# Minibinder design against a GntR family transcriptional regulator

The target is a GntR family transcriptional regulator from Actinomycetes.

Target sequence: MAGQPEVEDSRPTKQSQVVSRLRTLADTLGSGAMLPTERTLAEEWGVARMTVRGAIAVLTREGRLRAEQGRGTFVRPPAIALRVRLGSFADEVKRAQLNPTTRTLERSLDDAPPEAVRAHLRLRAGAAAVRLDRLRLGDGNPLALERVWLPASLARPLLKGEPPASLYGWLGDRGHLPDAGEESVVVGFPTAPEQHHLAISSAAPIVRLTRRATAAGVPVEYAEAVLPADRYELWFPLAAGPDGRLTAAPEAR

Starting binder: MSDNVARIRFFADGTVEVRLADGRVFRFDADNLRIIVSGDKLIVEQGNNLFVFSASGVERFEVRR

Co-folded model of the target and the binder:
Amino acid sequence: MAGQPEVEDSRPTKQSQVVSRLRTLADTLGSGAMLPTERTLAEEWGVARMTVRGAIAVLTREGRLRAEQGRGTFVRPPAIALRVRLGSFADEVKRAQLNPTTRTLERSLDDAPPEAVRAHLRLRAGAAAVRLDRLRLGDGNPLALERVWLPASLARPLLKGEPPASLYGWLGDRGHLPDAGEESVVVGFPTAPEQHHLAISSAAPIVRLTRRATAAGVPVEYAEAVLPADRYELWFPLAAGPDGRLTAAPEAR
Amino acid sequence: MSDNVARIRFFADGTVEVRLADGRVFRFDADNLRIIVSGDKLIVEQGNNLFVFSASGVERFEVRR
Repeated sequence: MAGQPEVEDSRPTKQSQVVSRLRTLADTLGSGAMLPTERTLAEEWGVARMTVRGAIAVLTREGRLRAEQGRGTFVRPPAIALRVRLGSFADEVKRAQLNPTTRTLERSLDDAPPEAVRAHLRLRAGAAAVRLDRLRLGDGNPLALERVWLPASLARPLLKGEPPASLYGWLGDRGHLPDAGEESVVVGFPTAPEQHHLAISSAAPIVRLTRRATAAGVPVEYAEAVLPADRYELWFPLAAGPDGRLTAAPEAR
Repeated sequence: MSDNVARIRFFADGTVEVRLADGRVFRFDADNLRIIVSGDKLIVEQGNNLFVFSASGVERFEVRR
């Protein structure tokens, strides 16, 4: 009488197995390729068409596939595993095996930066900030639209000459490498300029990242980035450095 | 992969998932969602609720405005 009823182990569902197989197929076919039909896949894989349809729905929800009415289902680029920390966006794009490039859209002296920017940078009344607007690309495709404010007292030289290859490198050479900060994430929808620059529709969700960064306790950067949400998986490391705090990764400067 | 990483994914249907290394998944509506990285914590705020994810686990708080 002592035995409990044996509970069956949870196993991967048929759909989860087909999802994994479909993801592997998408990787093999590559971005832009048309997926075989549901009927073809069901026949080749020996599964019900509804199981294949379900797996396609999973990958479509994730943004890995996109159905185009009357034309078929197409493979989209895999999501970029973006580590959220102080560091180089270009390095994260390289880690995703894409070629990072950057287009500078504007460099200006902002006489009236938003209140949140003024508050973080501790700007005196009437003080300006340098604003730098950049479009970040991977393999020629827009990945992020950035707007960065820096204290004019530090960053006025950025208004002239060749833009630096690395903003953090430029700051570091001047003794102002960010070493602490806070990032927040808001989900929303793109403005008309954001739609234009990122080549996305008004219905495409975006992630808005805000960074407030300091160097040795001195505020040096307020940054906003707009990311097409279906292009990213954000990674937040919860294991910290030697004292249990999150720090910039050794390679992320 | 680091053993203790939270992964966040955004879906077209407005769902946001936070997936922990141990396989737990927390789902949020994207409406009125704020995610903050501060120190060794991932903080997710939605409405009056605050979820704090850290190496020791997840805690939920009700936030007064």

All structures and outcomes here were computed with a structural model, and none was verified by measurement.

## Trial 1: N4D, F61Y

One would expect the N4D, F61Y variant to bind more weakly than the template, the best design so far, here the starting binder. Binder N4 had rested against target L238 and shared a backbone hydrogen bond with it, while binder F61 had no stable contact. The variant could not be placed reliably on the target. A new charge beside a leucine may have been unfavorable, but neither mutation was isolated.

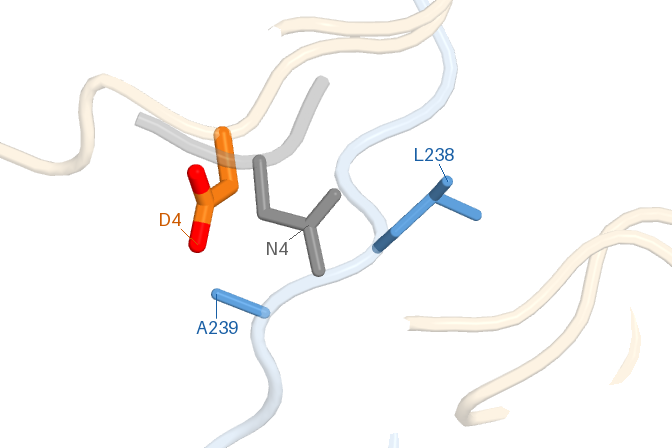
N4D near target L238 and A239, overlaid on the template's pose, with the old side chain gray, the new one orange and target residues blue. Here and below, any dashes link polar atoms that lie close in one sampled model; a bond that most other predictions lack is treated as absent in the text.

## Trial 2: I8V, F11L, A30S, G57R

Due to I8V, F11L, A30S and G57R, the predicted interaction was greatly reinforced. Binder V8 kept isoleucine's backbone bond to target L234 and its packing against F236. The smaller L11 retained target R61 but released E62, and neighboring binder A12 gained packing and a backbone bond with R61, perhaps because that loop could now approach more closely. Binder S30 still met target V187, and position 57 stayed off the interface. All four mutations entered the template.

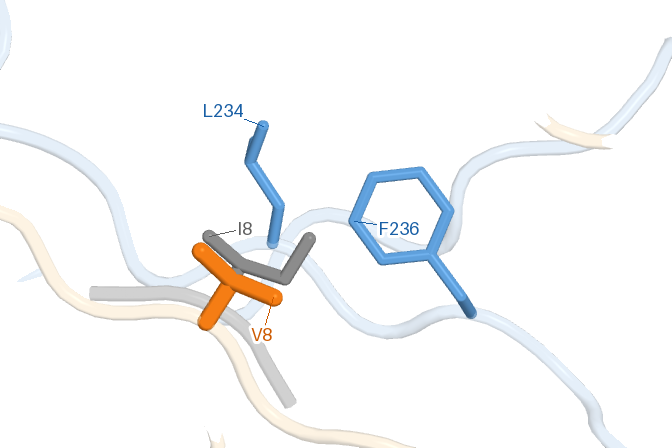
I8V beside target L234 and F236.

## Trial 3: A6F, R24Q, R34K, V37I

Here is what A6F, R24Q, R34K and V37I did to this binder: they sharply lowered predicted affinity. No dependable pose emerged. Binder A6 and V37 had made backbone bonds to target F236 and E183, with side chains against L238 and F236, respectively. Enlarging them may have crowded these strand pairings. Binder R34 had leaned on target V186, whereas R24 had only grazed the target.

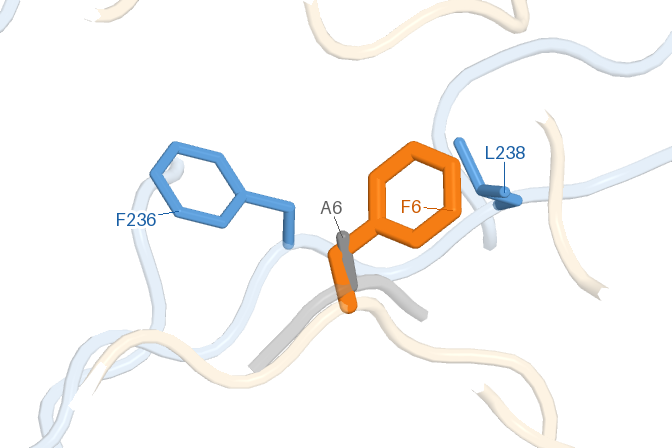
A6F beside target F236 and L238.

## Trial 4: N4D, R27E, R34E, G39D

The binder was changed by N4D, R27E, R34E and G39D. What followed for predicted binding was impairment. Binder R27 had formed a salt bridge with target E6 and a backbone bond with G3. As glutamate it paired with target R61 instead, and binder V25 lost its backbone bond to E6. Binder D4 and E34 kept their contacts, D39 made none, and R9 gained a salt bridge to target E233. A looser hold on the target's acidic N-terminal stretch was a plausible cause.

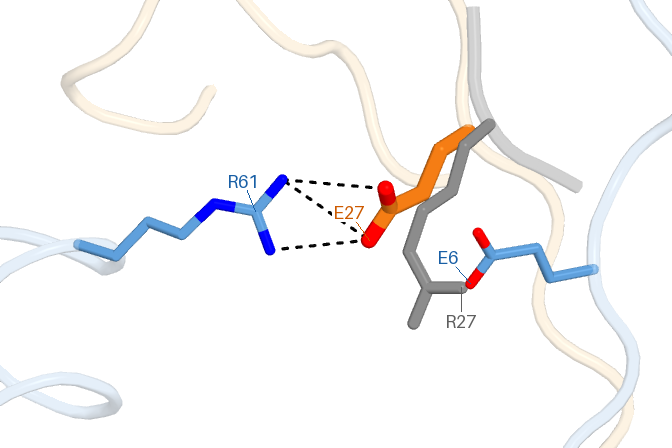
R27E with target E6 and R61.

## Trial 5: E17M, L42V, N49Y, A55I

One would expect the E17M, L42V, N49Y, A55I variant to bind far more weakly than the template. Its placement was uncertain. Of these binder residues, only L42 had been firmly engaged, against target F236, and a shorter valine might have left a gap there. Binder E17 and A55 had made glancing contacts, and N49 no lasting ones.

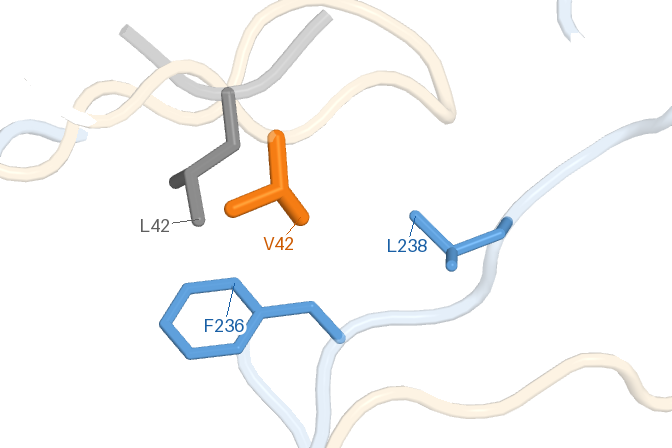
L42V near target F236 and L238.

## Trial 6: V8H, F10Y, L33K, A55Y

Due to V8H, F10Y, L33K and A55Y, the modelled interaction was severely undermined. No reliable pose remained. Binder V8 had lain against target F236, and F10 among target V187, V207, A229 and L234. Histidine and tyrosine probably brought polar groups into surroundings that could not satisfy them. Binder L33 and A55 had only brushed the target, although a lysine at 33 could also have disturbed the binder's fold.

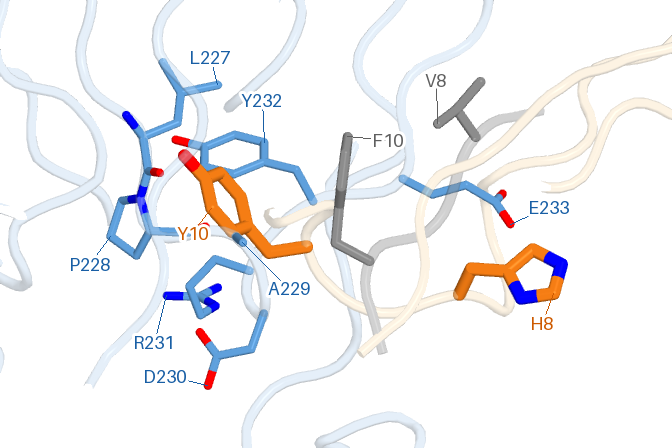
F10Y and V8H, overlaid on the template's pose, with target residues L227 to E233.

## Trial 7: V5E, S38R

Here is what V5E and S38R did: they cut predicted affinity steeply. The model found no convincing arrangement for the complex. Binder V5 had nestled against target W235, F236 and P237, a nonpolar surface poorly suited to a carboxylate. Binder S38 had no persistent contact, which made V5E the likelier cause.

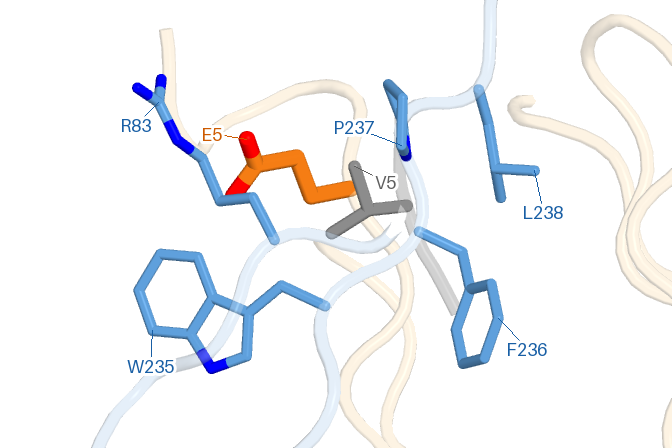
V5E with target R83, W235, F236 and P237.

## Trial 8: V5E, F61Y

The binder received V5E and F61Y. The predicted consequence was a large impairment of binding. Again no pose was trustworthy. Binder F61 lay away from the interface, so the repeated result pointed toward replacing the valine beside target W235, though a cost from F61Y remained possible.

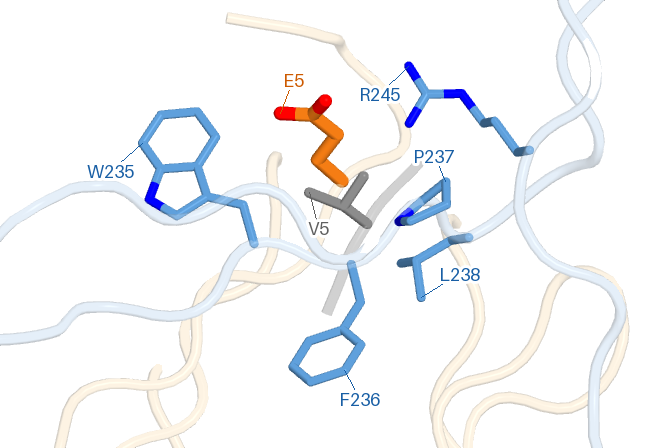
V5E with target W235, F236, P237 and R245.

## Trial 9: V5E, I36T

One would expect the V5E, I36T variant to bind much less tightly than the template. This time a pose was available: binder E5 still reached target W235 but had lost F236 and P237. Binder T36, like isoleucine, only skimmed target E183 and S184. Gains elsewhere, including a salt bridge from binder R9 to target E233, did not compensate. V5E had now fared badly with three different partners, strongly suggesting that glutamate did not suit this site.

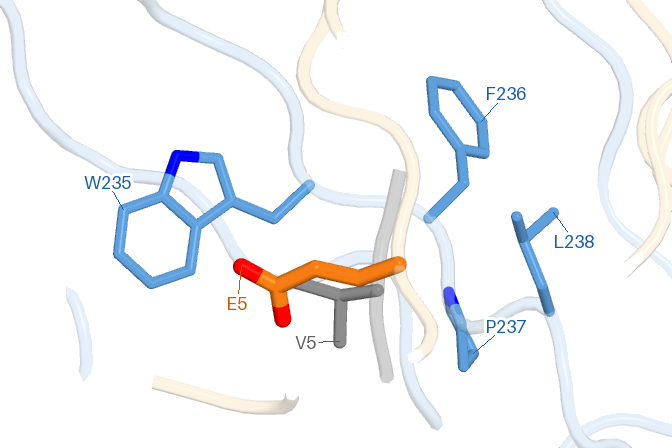
V5E beside target W235 to L238.

## Trial 10: V37S, S56D

Due to V37S and S56D, the predicted interaction was strongly reinforced. Binder S37 preserved valine's backbone bond to target E183 and contact with F236, while adding a hydrogen bond to R85. A small polar side chain seemed to suit this end of the strand. Position 56 still had no stable contact. The pose also shifted: binder F10 reached target V185, F26 met V7, and V25 switched its backbone bond from E6 to E8, while binder R19 lost its salt bridge to E8. The gain could not be assigned to one contact, and both mutations joined the template.

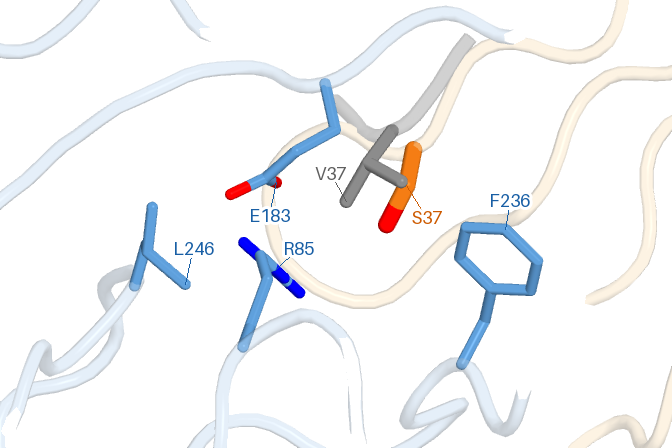
V37S with target R85, E183, F236 and L246.

## Trial 11: A6E, A55V

Here is what A6E and A55V did: they greatly lowered predicted affinity. The variant had no well-defined pose. Both binder alanines had faced target L238, A6 closely and A55 only lightly. Position 6 had now been enlarged with both an aromatic and an acidic residue, consistent with limited room there, though neither was tested alone.

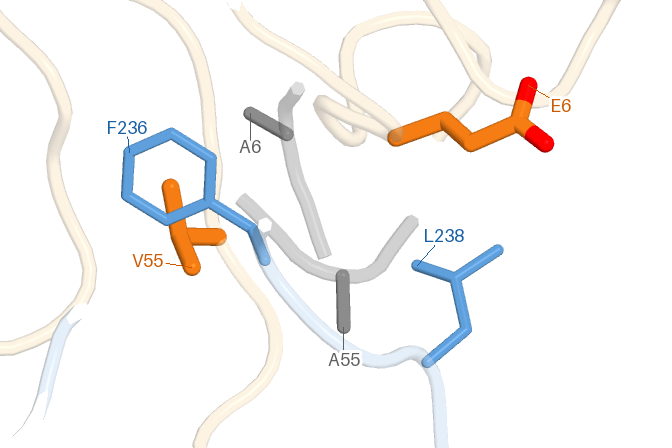
A6E and A55V near target F236 and L238.

## Trial 12: F10A, F51L, S54T, A55K

The binder was changed by F10A, F51L, S54T and A55K. What followed in the model was impaired binding. Binder A10 kept only target V187, giving up V185, V207, A229 and L234, and this loss of hydrophobic burial probably mattered. Binder L51 no longer reached target P5, and the pose shifted, costing binder residues 25 to 27 their contacts with the target's N-terminal stretch. Binder T54 remained peripheral. K55 gained packing and a backbone bond with target A239, so a long side chain could fit there.

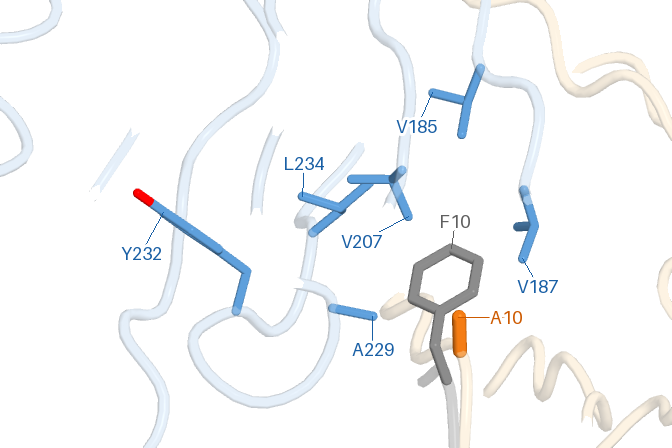
F10A among target V185, V187, V207, A229 and L234.

## Trial 13: L20K, A55V

One would expect the L20K, A55V variant to bind far more weakly than the template. It could not be positioned with any certainty. Binder L20 and A55 had only grazed target L238, so the contacts did not explain the size of the loss. Lysine may have disrupted the binder's core, or the branched valine may have strained its loop.

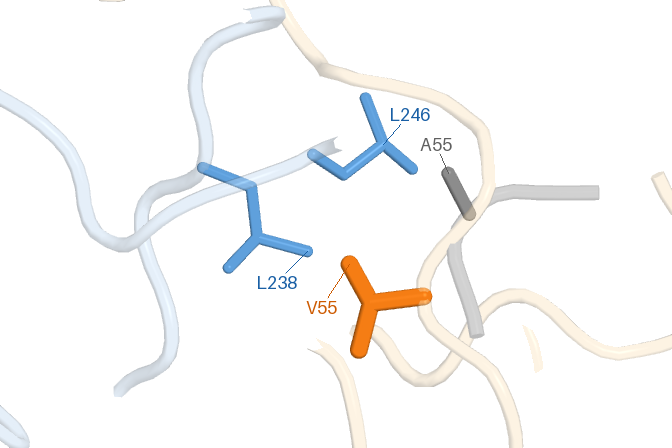
A55V near target L238 and L246.

## Trial 14: F26H, D40E

With F26H and D40E, the predicted interaction was essentially undisturbed. Binder H26 only brushed target V7, where phenylalanine had packed. The longer E40 extended its contact from target A239 to P237 and L238 and added a backbone bond with A239. Binder V5 lost target W235, and S37 and G39 lost their bonds to R85. Gains and losses may have cancelled, and the template was kept.

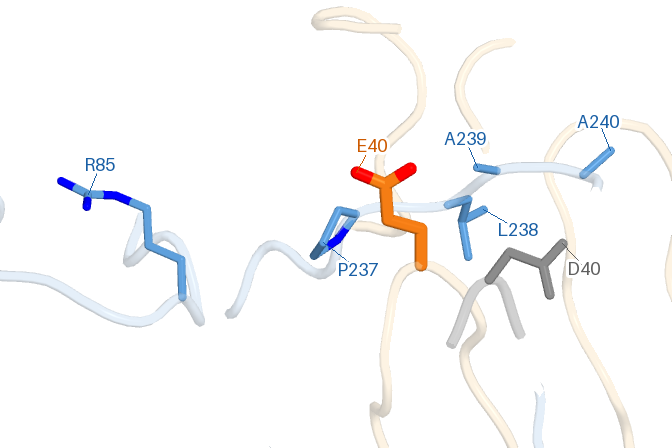
D40E with target R85 and P237 to A240.

## Trial 15: V5Y, D13M, L33Y, F51W

Here is what V5Y, D13M, L33Y and F51W did: they reduced predicted affinity markedly. Binder Y5 added target R83 and P237 to valine's contacts, Y33 settled against V187, and W51 retained P5. However, D13M removed a salt bridge to target R61, binder S30 left V187, and the bonds to R85 disappeared. The lost charge pair or strain from the larger rings may have outweighed the added packing.

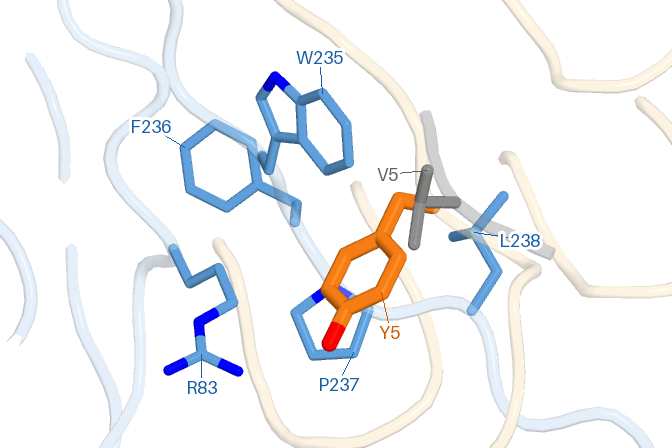
V5Y with target R83 and W235 to L238.

## Trial 16: L11F, F28L

The binder received L11F and F28L. The predicted result was a severe impairment of binding. Binder F11 touched target R61 and E62 as leucine had, but the pose moved, A12 lost its packing and backbone bond with R61, and F10 left V185. This mirrored trial 2 and suggested that leucine let the loop sit closer to R61. Binder L28 also lost phenylalanine's contact with target P5, so either mutation could have been responsible.

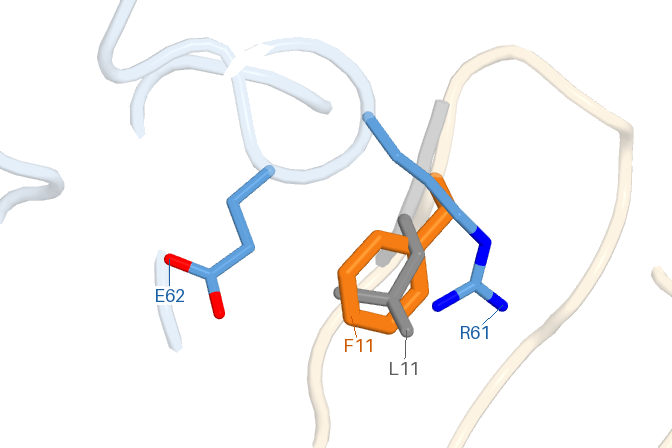
L11F beside target R61 and E62.

## Trial 17: I35L, S54Y

One would expect the I35L, S54Y variant to bind more tightly than the template. Binder L35 kept the backbone bond to target V185 but moved its side-chain packing from V185 to F236, a good match for leucine. Where serine had only skimmed target L238, binder Y54 lay against A240, G241 and P242. Binder R57 engaged that loop too, contacting G241 and hydrogen bonding to the P242 backbone. The bonds to target R85 were lost, as was binder R27's backbone bond to E6. Both mutations were carried into the template.

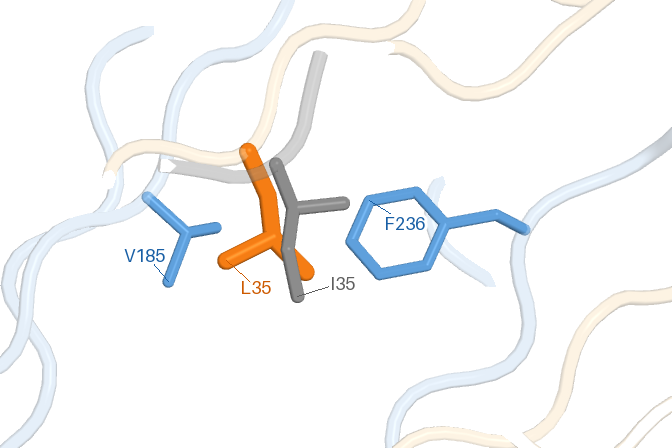
I35L with target V185 and F236.

## Trial 18: F53M, Y54H

With F53M and Y54H, the modelled interaction stayed about as strong. Binder M53, like phenylalanine, only grazed target L238. H54 withdrew from target A240 to P242, and binder R57 lost its bond to P242. Binder L35 picked up target V185 as F10 released it. The tyrosine's loop contacts therefore seemed dispensable, hinting that I35L had contributed to the previous gain. The template was unchanged.

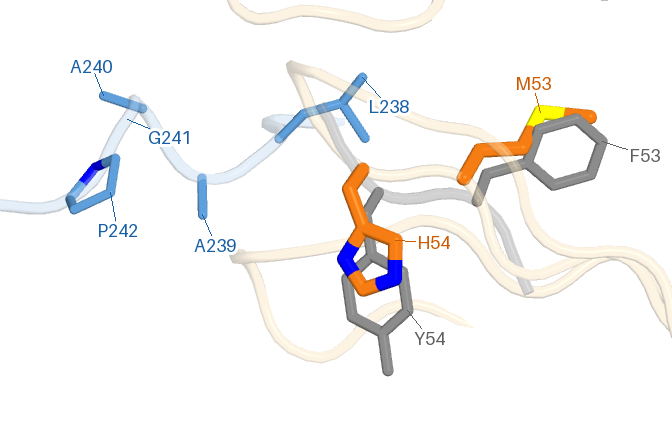
Y54H and F53M near target L238 to P242.

## The resulting design

The best design came from trial 17 and carried I8V, F11L, A30S, I35L, V37S, S54Y, S56D and G57R. It was predicted to bind far more tightly than the starting binder, with a confidently modelled interface.

Final binder: MSDNVARVRFLADGTVEVRLADGRVFRFDSDNLRLISSGDKLIVEQGNNLFVFYADRVERFEVRR

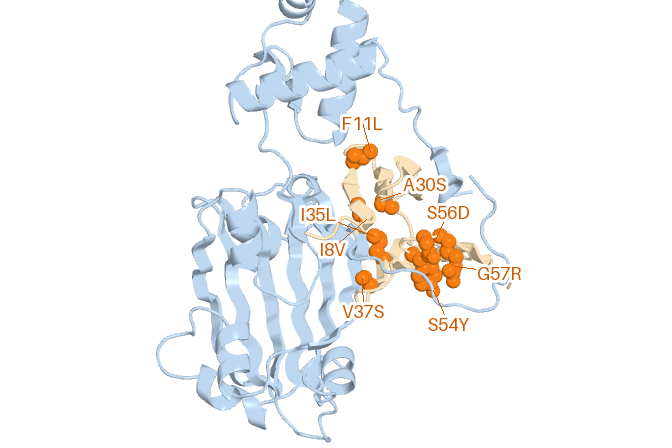
The final complex, with the target pale blue, the binder pale orange and side chains that differ from the start as orange spheres.

## What the predictions favor

The predictions favored a binder that paired with two target strands: binder positions 4, 6 and 8 with target L238, F236 and L234, and positions 35 and 37 with V185 and E183. Around target F236, they favored aliphatic residues at binder 8, 35 and 42, with a small serine at 37. Binder F10 filled the hydrophobic patch formed by target V185, V187, V207, A229 and L234. Valine suited binder position 5 beside target W235, and alanine suited position 6 beside L238.

At the edges, the preferred arrangement placed binder L11, A12 and the acidic D13 and E17 around target R61. Binder R19 and R27 complemented target E6 and E8, with F28 and F51 against the same N-terminal stretch. Bonds to target R85 and packing by binder Y54 appeared optional.

The clearest mutation to avoid was V5E. Because mutations always came in groups, the other cautions were less certain: enlarging A6, shrinking F10 or L42, adding polar groups at 8 or 10, restoring phenylalanine at 11, removing the charge at 13 or reversing it at 27, and replacing A55, particularly with valine.